The starting design is a 90-residue helical minibinder set against a tautomerase enzyme from Oxalobacteraceae. Its third helix meets a target loop, while its fourth and fifth helices lie along a helix near the target's C-terminus.

Target sequence: MPGIMLKISGRETHDQTVSFADELTSLACSVLNKEASQTMVIIQFVPHEQWFIGRRSLAELGKNSFRLEVTITDETNTKSQKAQFHRDAFELLSRMLGNVHPHSNVHIIDCRATAYGYGGITQEYRYQRAIYAEVKAVAERKVQS

Starting design: SRSPEELLAEVERLREEVKRSPDRDVLERIRAAGDEAGDDDDVKMEAVDALQELFARNLRLLARMADQVGDDTPFYVKRAMLRAARALAS

The predicted pose of the binder on its target:
């Protein structure tokens, strides 16, 4: 259920956009153990002249940059997984974009399960509903044993 | 209050105890450590793993807890319950 927002300096191309979405989904799956079908990726391109680091535009610096934000349900990933994601995401995006400013950054945003959700319900409530159904189903099946 | 390192070590010890005594007393002690940890990722994830293993070894307790699950059940406990049910179903 992660929400991924990527801002990239430059001009949009369809092929790059698809590649970013695919690679970021794969990374969330492999490093953060998330489900691909429940991963949302939004990608926005921002002109170099509108992107400032240390009061200088990326156009003046002659650099590219990115800002990656990943929302996840709190209590679902370890410190080690998050640290690995920071390293791997920076390496991946630096490779794909090239010539990146070292200030390019990653935010992992832990969201309380009572405040985060999709489809009009919270993650906390989604889990509570599933417990009632799935524990009862298992308990009924094991009664015969 | 205990440090995250002390809490993690306690949950790891309780996780070993689950193999011998997957009962309500061990569950409550894991939960106490998990609740005390606040938002520490590593303690919370270890508590999820310990509770999942406990529930997988004690379906009767899992079923009783599921009948009582509600707003006062911490999310990490709900995660462990659901993961255990899915493991038992497979």
């Amino acid at each position: 259920m992660p929400g991924i927002m990527l801002k990239i300096s430059g001009r949009e191309t369809h092929d790059q956009t698809v590649s970013f979405a695919d690679e970021l989904t794969s990374l969330a799956c492999s490093v953060l153990n998330k489900e691909a079908s429940q991963t949302m990726v939004i990608i926005q391109f921002v002109p170099h002249e509108q992107w400032f680091i240390g009061r200088r535009s990326l156009a003046e610096l002659g650099k590219n940059s990115f800002r990656l934000e990943v929302t996840i349900t709190d209590e679902t990933n370890t410190k080690s997984q998050k640290a690995q994601f920071h390293r791997d995401a920076f390496e991946l995006l630096s490779r794909m974009l090239g010539n990146v400013h070292p200030h390019s950054n990653v935010h992992i945003i832990d969201c309380r399960a009572t405040a985060y959700g999709y489809g009009g319900i919270t993650q906390e409530y989604r889990y509570q509903r599933a417990i009632y159904a799935e524990v009862k189903a298992v308990a009924e099946r094991k009664v015969q044993s | 209050s205990r440090s995250p390192e002390e809490l993690l070590a306690e949950v790891e010890r309780l996780r070993e105890e689950v193999k011998r005594s997957p009962d309500r007393d061990v569950l409550e002690r894991i939960r106490a450590a998990g609740d005390e940890a606040g938002d520490d990722d590593d303690v919370k994830m270890e508590a999820v793993d310990a509770l999942q293993e406990l529930f997988a070894r004690n379906l009767r307790l899992l079923a009783r807890m599921a009948d009582q699950v509600g707003d006062d059940t911490p999310f990490y406990v709900k995660r462990a319950m659901l993961r255990a049910a899915r493991a038992l179903a497979s």

All structures here are computer models, and all binding outcomes are predictions drawn from them, not measurements. Each candidate swaps several binder residues at once in the working design, the best so far, so no outcome can be pinned on one swap. Target residues are labelled as such; all others are the binder's.

## Candidate 1

Problem: Are Asp42→Glu, Ala66→Gly and Lys78→Pro worth making?

Solution: Probably not; binding is predicted to fall sharply, and the model cannot place the binder reliably. Lys78 normally forms a salt bridge with target Glu124 and a hydrogen bond with target Gln128. Proline offers neither, and both it and glycine tend to destabilize helices.

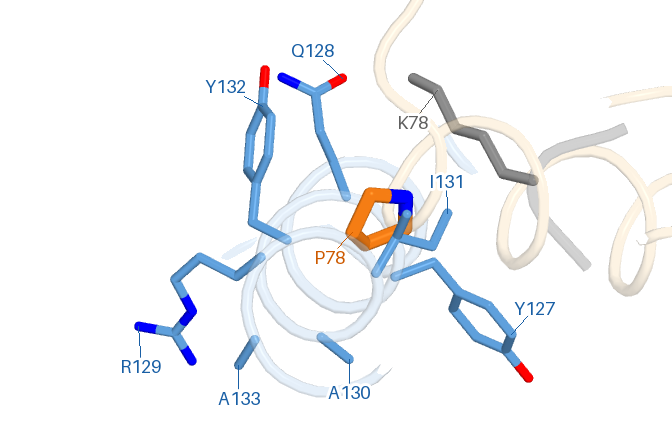
Lys78→Pro overlaid on the earlier pose near target Tyr127, Gln128 and Ile131, with the old side chain gray, the new one orange and target residues blue. In every panel, a dashed line is a polar contact in that particular model; the description keeps to bonds found in a majority of the models.

## Candidate 2

Problem: Do Met45→Tyr, Thr73→Arg and Tyr76→Arg improve on the working design?

Solution: No, they are a large predicted step backward, with no trustworthy pose. Met45 lies against target Thr76, Asn77 and Thr78, where a rigid ring may fit poorly.

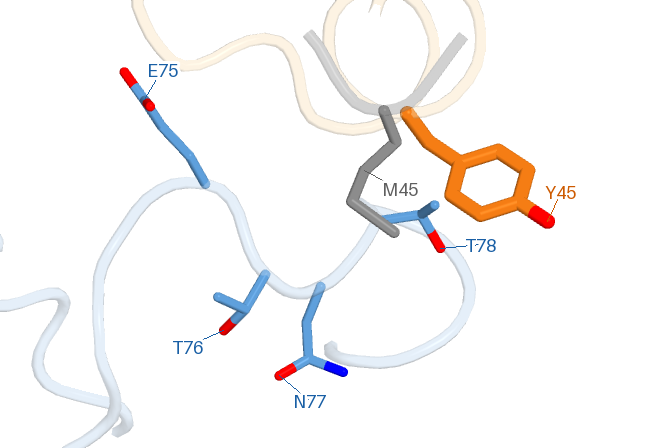
Met45→Tyr overlaid on the earlier pose beside target Glu75 through Thr78.

## Candidate 3

Problem: With Leu59→Ile, Asp67→Glu and Leu82→Pro, is binding stronger or weaker?

Solution: Weaker, by prediction. Leu82 nestles among target Tyr127, Ala130, Ile131 and Glu134. Proline loses the tyrosine and glutamate, picks up target Val135, and may bend helix 5. Ile59 trades target Val138 for Ala139.

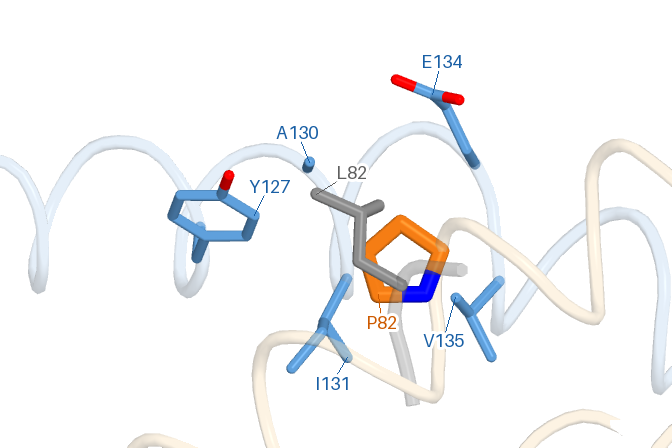
Leu82→Pro among target Tyr127, Ala130, Ile131, Glu134 and Val135.

## Candidate 4

Problem: Do Asp42→Lys, Phe75→Met and Arg86→Asn make a stronger binder?

Solution: No, a far weaker one is predicted, and its placement is uncertain. The swaps remove the ring resting on target Ala113 and Tyr127, give up a salt bridge to target Glu134, and put a positive charge by target Lys79.

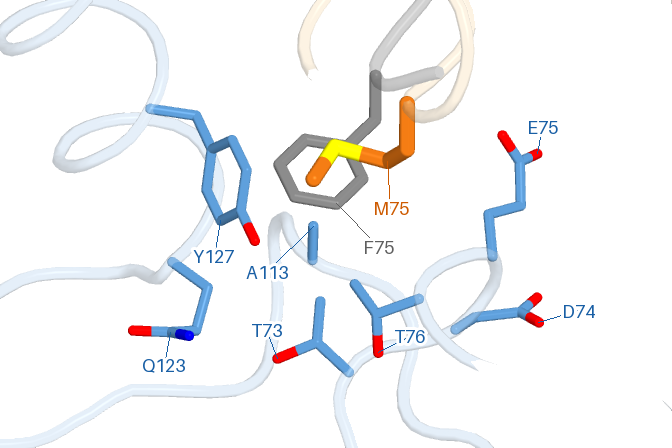
Phe75→Met near target Thr73, Ala113 and Tyr127.

## Candidate 5

Problem: Is it worth trying Asp41→Thr, Val69→Pro and Arg86→Leu?

Solution: Probably not; a steep drop in binding is expected. Thr41 escapes the like charges of target Asp74 and Asp110 but forfeits a salt bridge to target Lys82. Pro69 leaves target Ile131, and Leu86 touches target Glu134 without pairing with its charge.

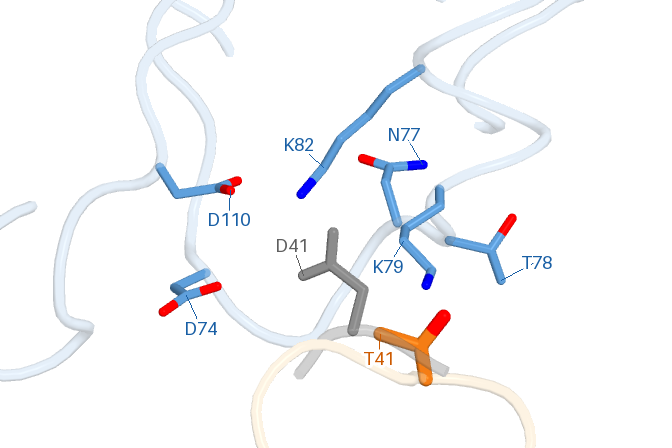
Asp41→Thr near target Asp74, Thr78, Lys82 and Asp110.

## Candidate 6

Problem: Is the variant with Asp41→Leu, Leu62→Glu and Ala63→Arg an improvement?

Solution: No, it is predicted to be a major setback, and no dependable pose emerges. The chemistry looks mismatched: leucine enters charged surroundings, while glutamate replaces a hydrophobic contact with target Val135.

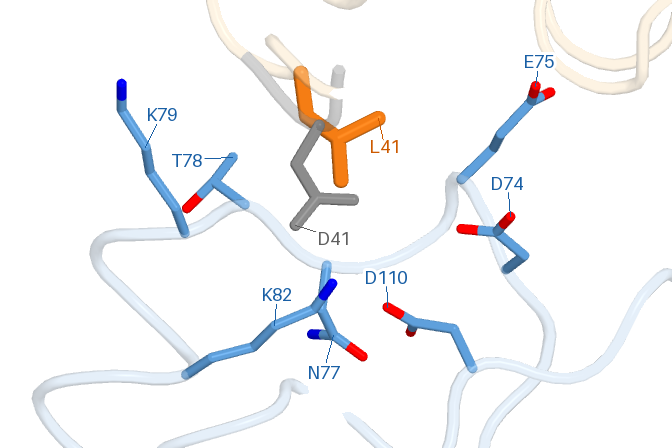
Asp41→Leu near target Asp74, Lys82 and Asp110.

## Candidate 7

Problem: Pick the word for binding after Val69→Leu, Tyr76→Phe and Lys78→Ser: stronger or weaker?

Solution: Weaker, the model suggests. Leu69 keeps target Ile131 and adds Gln128, and Phe76 preserves the backbone hydrogen bond to target Glu75. The likelier cost is Ser78, which is short and uncharged and loses the bonds to target Glu124 and Gln128.

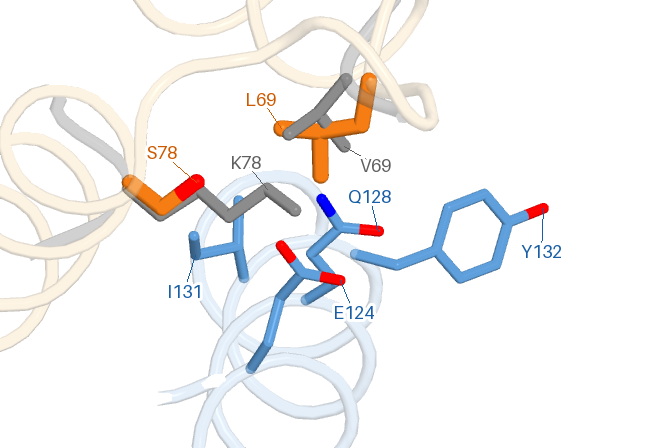
Lys78→Ser and Val69→Leu with target Glu124, Gln128, Ile131 and Tyr132.

## Candidate 8

Problem: Does a binder with Asp41→Tyr, Lys44→Asn and Ala89→Gly hold the target more tightly?

Solution: No, much less tightly in the prediction, which settles on no clear pose. Asn44 cannot reproduce lysine's salt bridge to target Glu75, and Tyr41 may crowd the target loop.

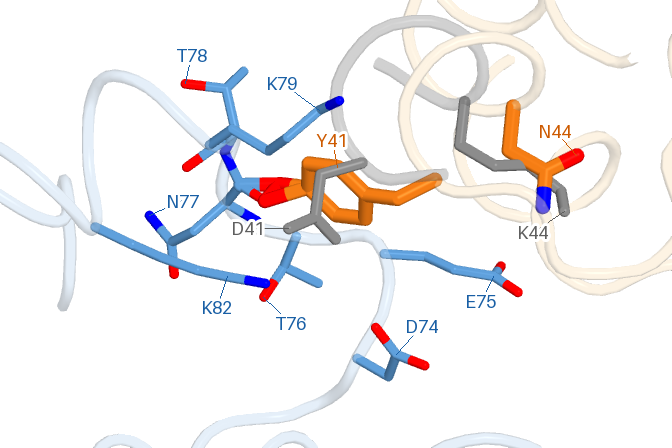
Asp41→Tyr and Lys44→Asn beside target Asp74, Glu75 and Lys82.

## Candidate 9

Problem: Would Met45→His, Arg79→Asn and Leu88→Ala pay off?

Solution: Probably not; binding is predicted to fall. His45 retains only target Thr78. Asn79 still meets target Tyr127 but loses Thr76 and the hydrogen bond to the target's Glu75 backbone. Ala88 merely grazes target Val138, which leucine covered.

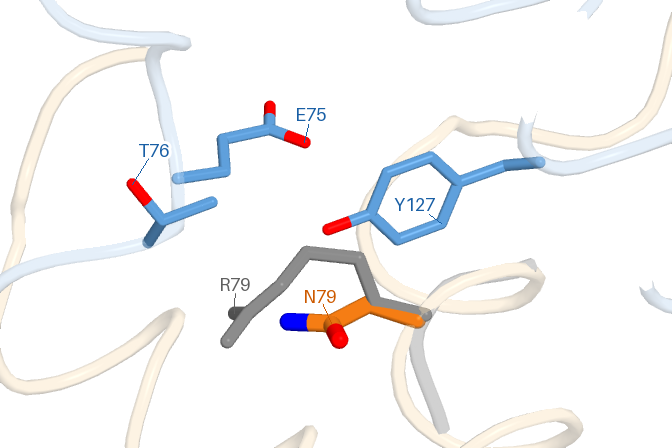
Arg79→Asn with target Glu75, Thr76 and Tyr127.

## Candidate 10

Problem: Do Val69→Ile, Phe75→Gln and Lys78→Glu move the design forward?

Solution: No, far backward by prediction, with the binder's position unresolved. Glu78 would face target Glu124, probably turning attraction into repulsion, and Gln75 gives up the aromatic packing against target Tyr127.

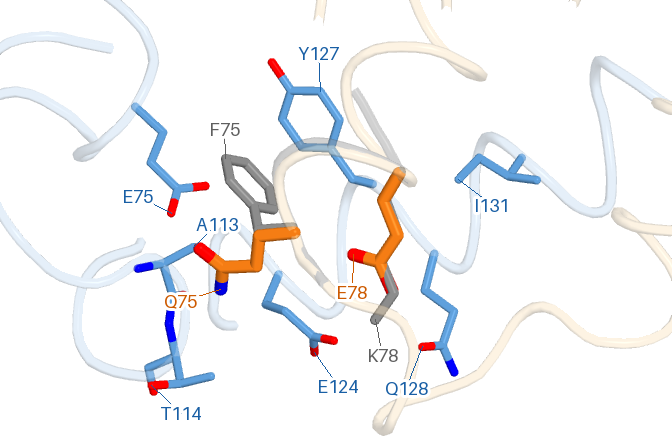
Phe75→Gln and Lys78→Glu overlaid on the earlier pose near target Ala113, Glu124 and Tyr127.

## Candidate 11

Problem: Stronger or weaker with Asp42→Asn, Val69→Ala and Ala85→Leu?

Solution: Weaker binding is predicted. Asn42 keeps its hold on target Lys79, but Ala69 exchanges packing on target Ile131 for a backbone hydrogen bond to target Gln128. Leu85 gains target Ile131, yet Leu62 and Ala66 leave target Val135, so its bulk may push helix 4 away.

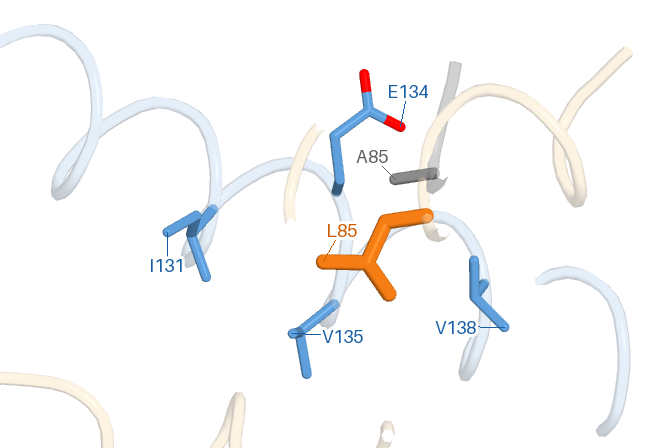
Ala85→Leu among target Ile131, Glu134, Val135 and Val138.

## Candidate 12

Problem: Is the variant with Asp41→Ser, Met45→Ile and Val69→Leu a stronger binder?

Solution: Yes, it is predicted to be stronger, and it becomes the working design. Ser41 hydrogen-bonds to target Asp74, where aspartate met a like charge. Ile45 extends its packing to target Glu75. Leu69 spans target Gln128, Ile131 and Tyr132, with a backbone hydrogen bond to the last. These gains apparently outweigh losing the salt bridge to target Lys82 and Tyr76's bond to target Glu75. Leu69 also appeared in candidate 7, so it does not guarantee a gain.

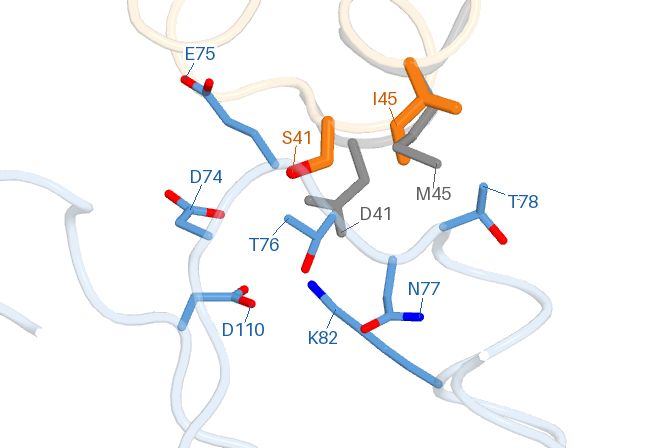
Asp41→Ser and Met45→Ile along target Asp74 through Thr78.

## Candidate 13

Problem: Are Leu62→Lys, Arg86→Ser and Leu88→Ala worthwhile?

Solution: Probably not; a large loss of binding is expected. None of the new side chains keeps steady contact. The packing on target Val135 and Val138 at these positions disappears, along with the salt bridge to target Glu134.

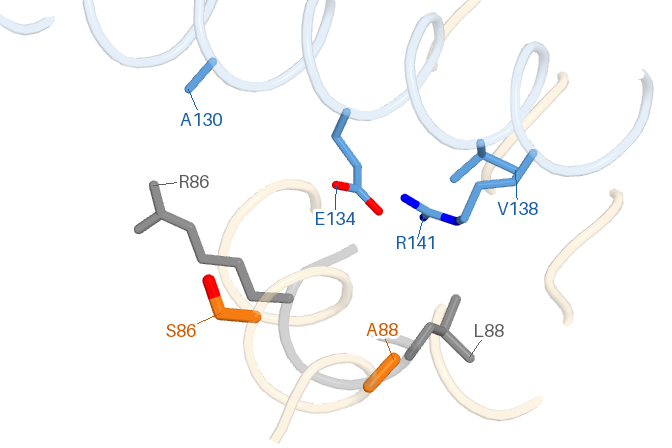
Leu88→Ala and Arg86→Ser near target Glu134, Val138 and Arg141.

## Candidate 14

Problem: Do Glu12→Lys, Leu59→Pro and Lys78→Ala improve on the working design?

Solution: No, they are a predicted step backward. Position 12 stays off the interface, Pro59 loses target Val138, and Ala78 cannot bond to target Glu124 or Gln128, echoing the earlier serine.

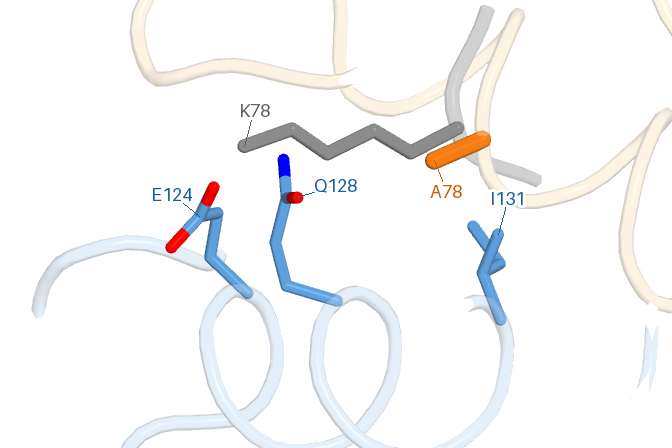
Lys78→Ala with target Glu124, Gln128 and Ile131.

## Candidate 15

Problem: Which word fits binding after Val48→Ala, Glu53→Asp and Ala63→Ile: stronger or weaker?

Solution: Stronger, according to the model, and all three swaps carry into the working design. Ala63 only brushed target Val135, whereas the larger isoleucine packs against target Ala139. Tyr76 also regains its backbone bond to target Glu75. Positions 48 and 53 make no lasting target contact, so Ile63 is the plausible contributor, though indirect effects remain possible.

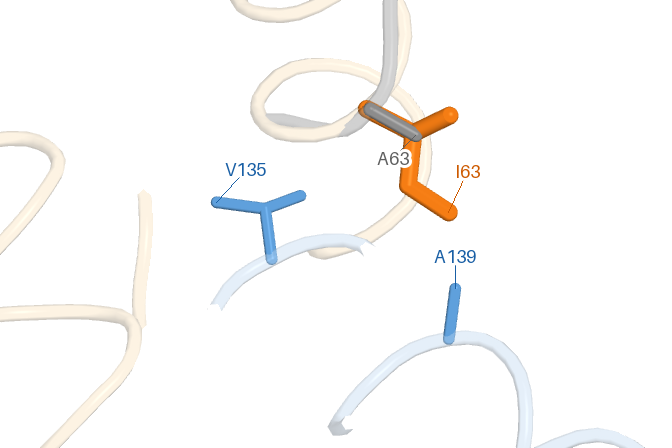
Ala63→Ile beside target Val135 and Ala139.

## Candidate 16

Problem: Do Lys44→Ala, Tyr76→Ala and Arg79→Thr strengthen binding?

Solution: No, it is predicted to weaken greatly. Each swap removes a link to target Glu75: the salt bridge from Lys44 and the hydrogen bonds from Tyr76 and Arg79. A new bond from Ser41 to that residue's backbone seems unable to compensate.

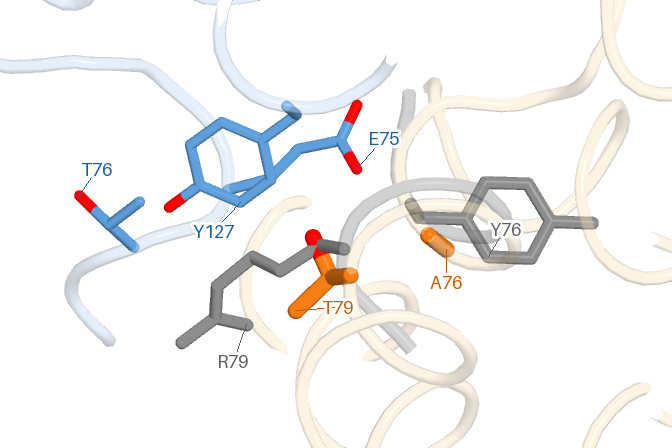
Arg79→Thr and Tyr76→Ala near target Glu75, Thr76 and Tyr127.

## Candidate 17

Problem: Is there anything to gain from Leu62→Ala, Asp71→Glu and Arg86→Thr?

Solution: Probably not; predicted binding drops steeply. Ala62 scarcely reaches target Val135, Thr86 loses target Glu134, and Glu71 finds no stable partner. Every replacement of Arg86 so far has accompanied a large decline, suggesting that its salt bridge matters.

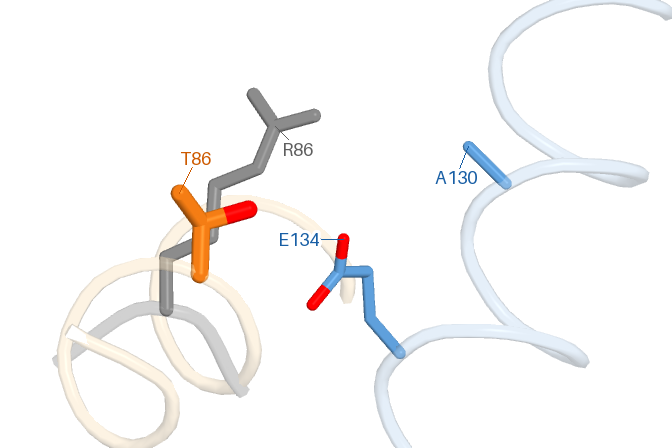
Arg86→Thr near target Ala130 and Glu134.

## Candidate 18

Problem: Is the variant with Lys44→Glu, Leu59→Ala and Ile63→Lys an advance?

Solution: No, it is a large predicted retreat. Glu44 sets a negative charge against target Glu75 in place of a salt bridge. Ala59 leaves target Val138 and Lys63 leaves target Ala139, both now touching target Val143, as though helix 4 has slipped.

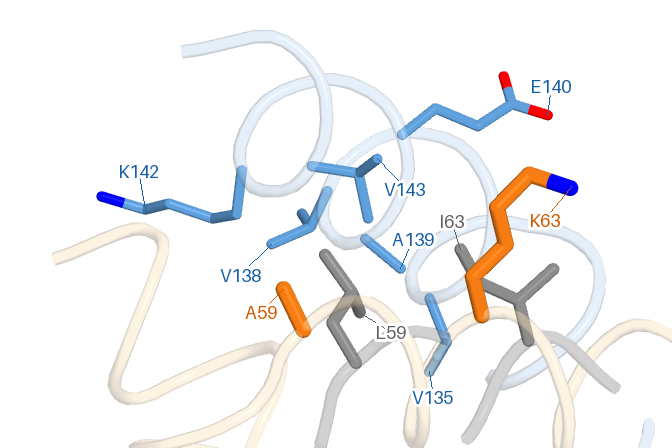
Leu59→Ala and Ile63→Lys along target Val138, Ala139, Glu140, Lys142 and Val143.

## Candidate 19

Problem: Is binding stronger or weaker with Asp42→Trp, Leu62→Val and Arg79→Asn?

Solution: Much weaker, by prediction. Val62 still meets target Val135, but Trp42 loses the hydrogen bond to the target's Lys79 backbone, and Asn79 again lets go of target Glu75 and Thr76. The grip on the target loop appears to loosen.

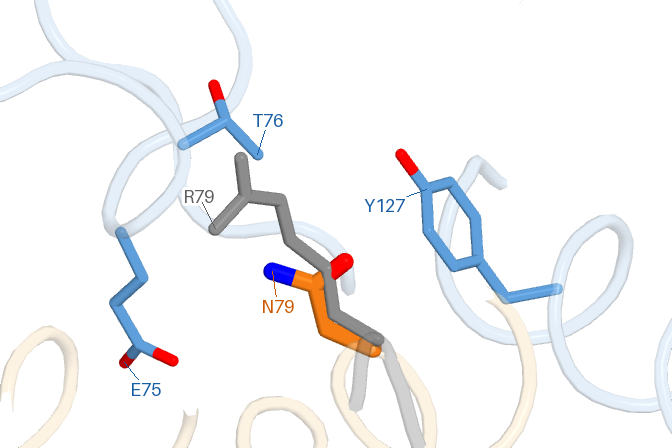
Arg79→Asn beside target Glu75, Thr76 and Tyr127.

## What this target wants

The best design overall is candidate 15, which carries Asp41→Ser, Met45→Ile, Val48→Ala, Glu53→Asp, Ala63→Ile and Val69→Leu. It is predicted to bind far better than the starting design, with a confidently modelled interface.

Final design: SRSPEELLAEVERLREEVKRSPDRDVLERIRAAGDEAGDDSDVKIEAADALQDLFARNLRLLIRMADQLGDDTPFYVKRAMLRAARALAS

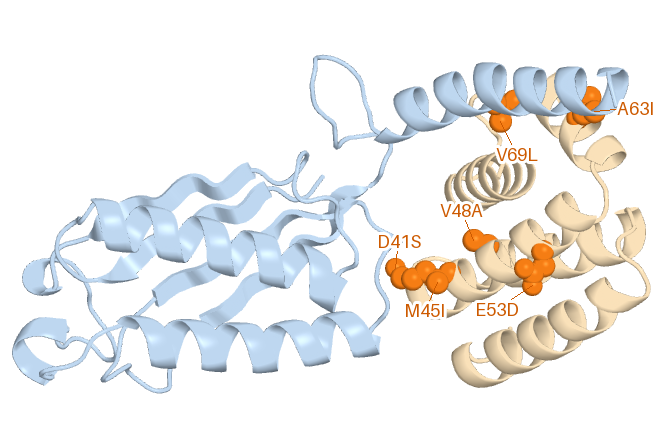
The whole final complex, with the target pale blue, the binder pale orange and side chains that differ from the start as orange spheres.

At the target loop, the predictions favor a small hydrogen-bonding serine at binder position 41 beside target Asp74, Asp42 against the target's Lys79 backbone, and hydrophobic Ile45 along the loop. They also favor long, positive side chains: Lys44 and Arg79 for target Glu75, Lys78 for target Glu124, and Arg86 for target Glu134.

Along the target helix, they favor hydrophobic packing. Phe75 and Leu82 meet target Tyr127, Leu69 and Met81 cover target Ile131, Leu62 meets target Val135, Leu59 and Leu88 meet target Val138, and Ile63 reaches target Ala139. Small alanines appear to suit positions 66 and 85.

With the caution that swaps were only tested in groups, the predictions argue against proline in the contacting helices, bulky residues at 41 and 42, acidic residues facing the target's glutamates, and shortening or charging the hydrophobic side chains that cover its helix.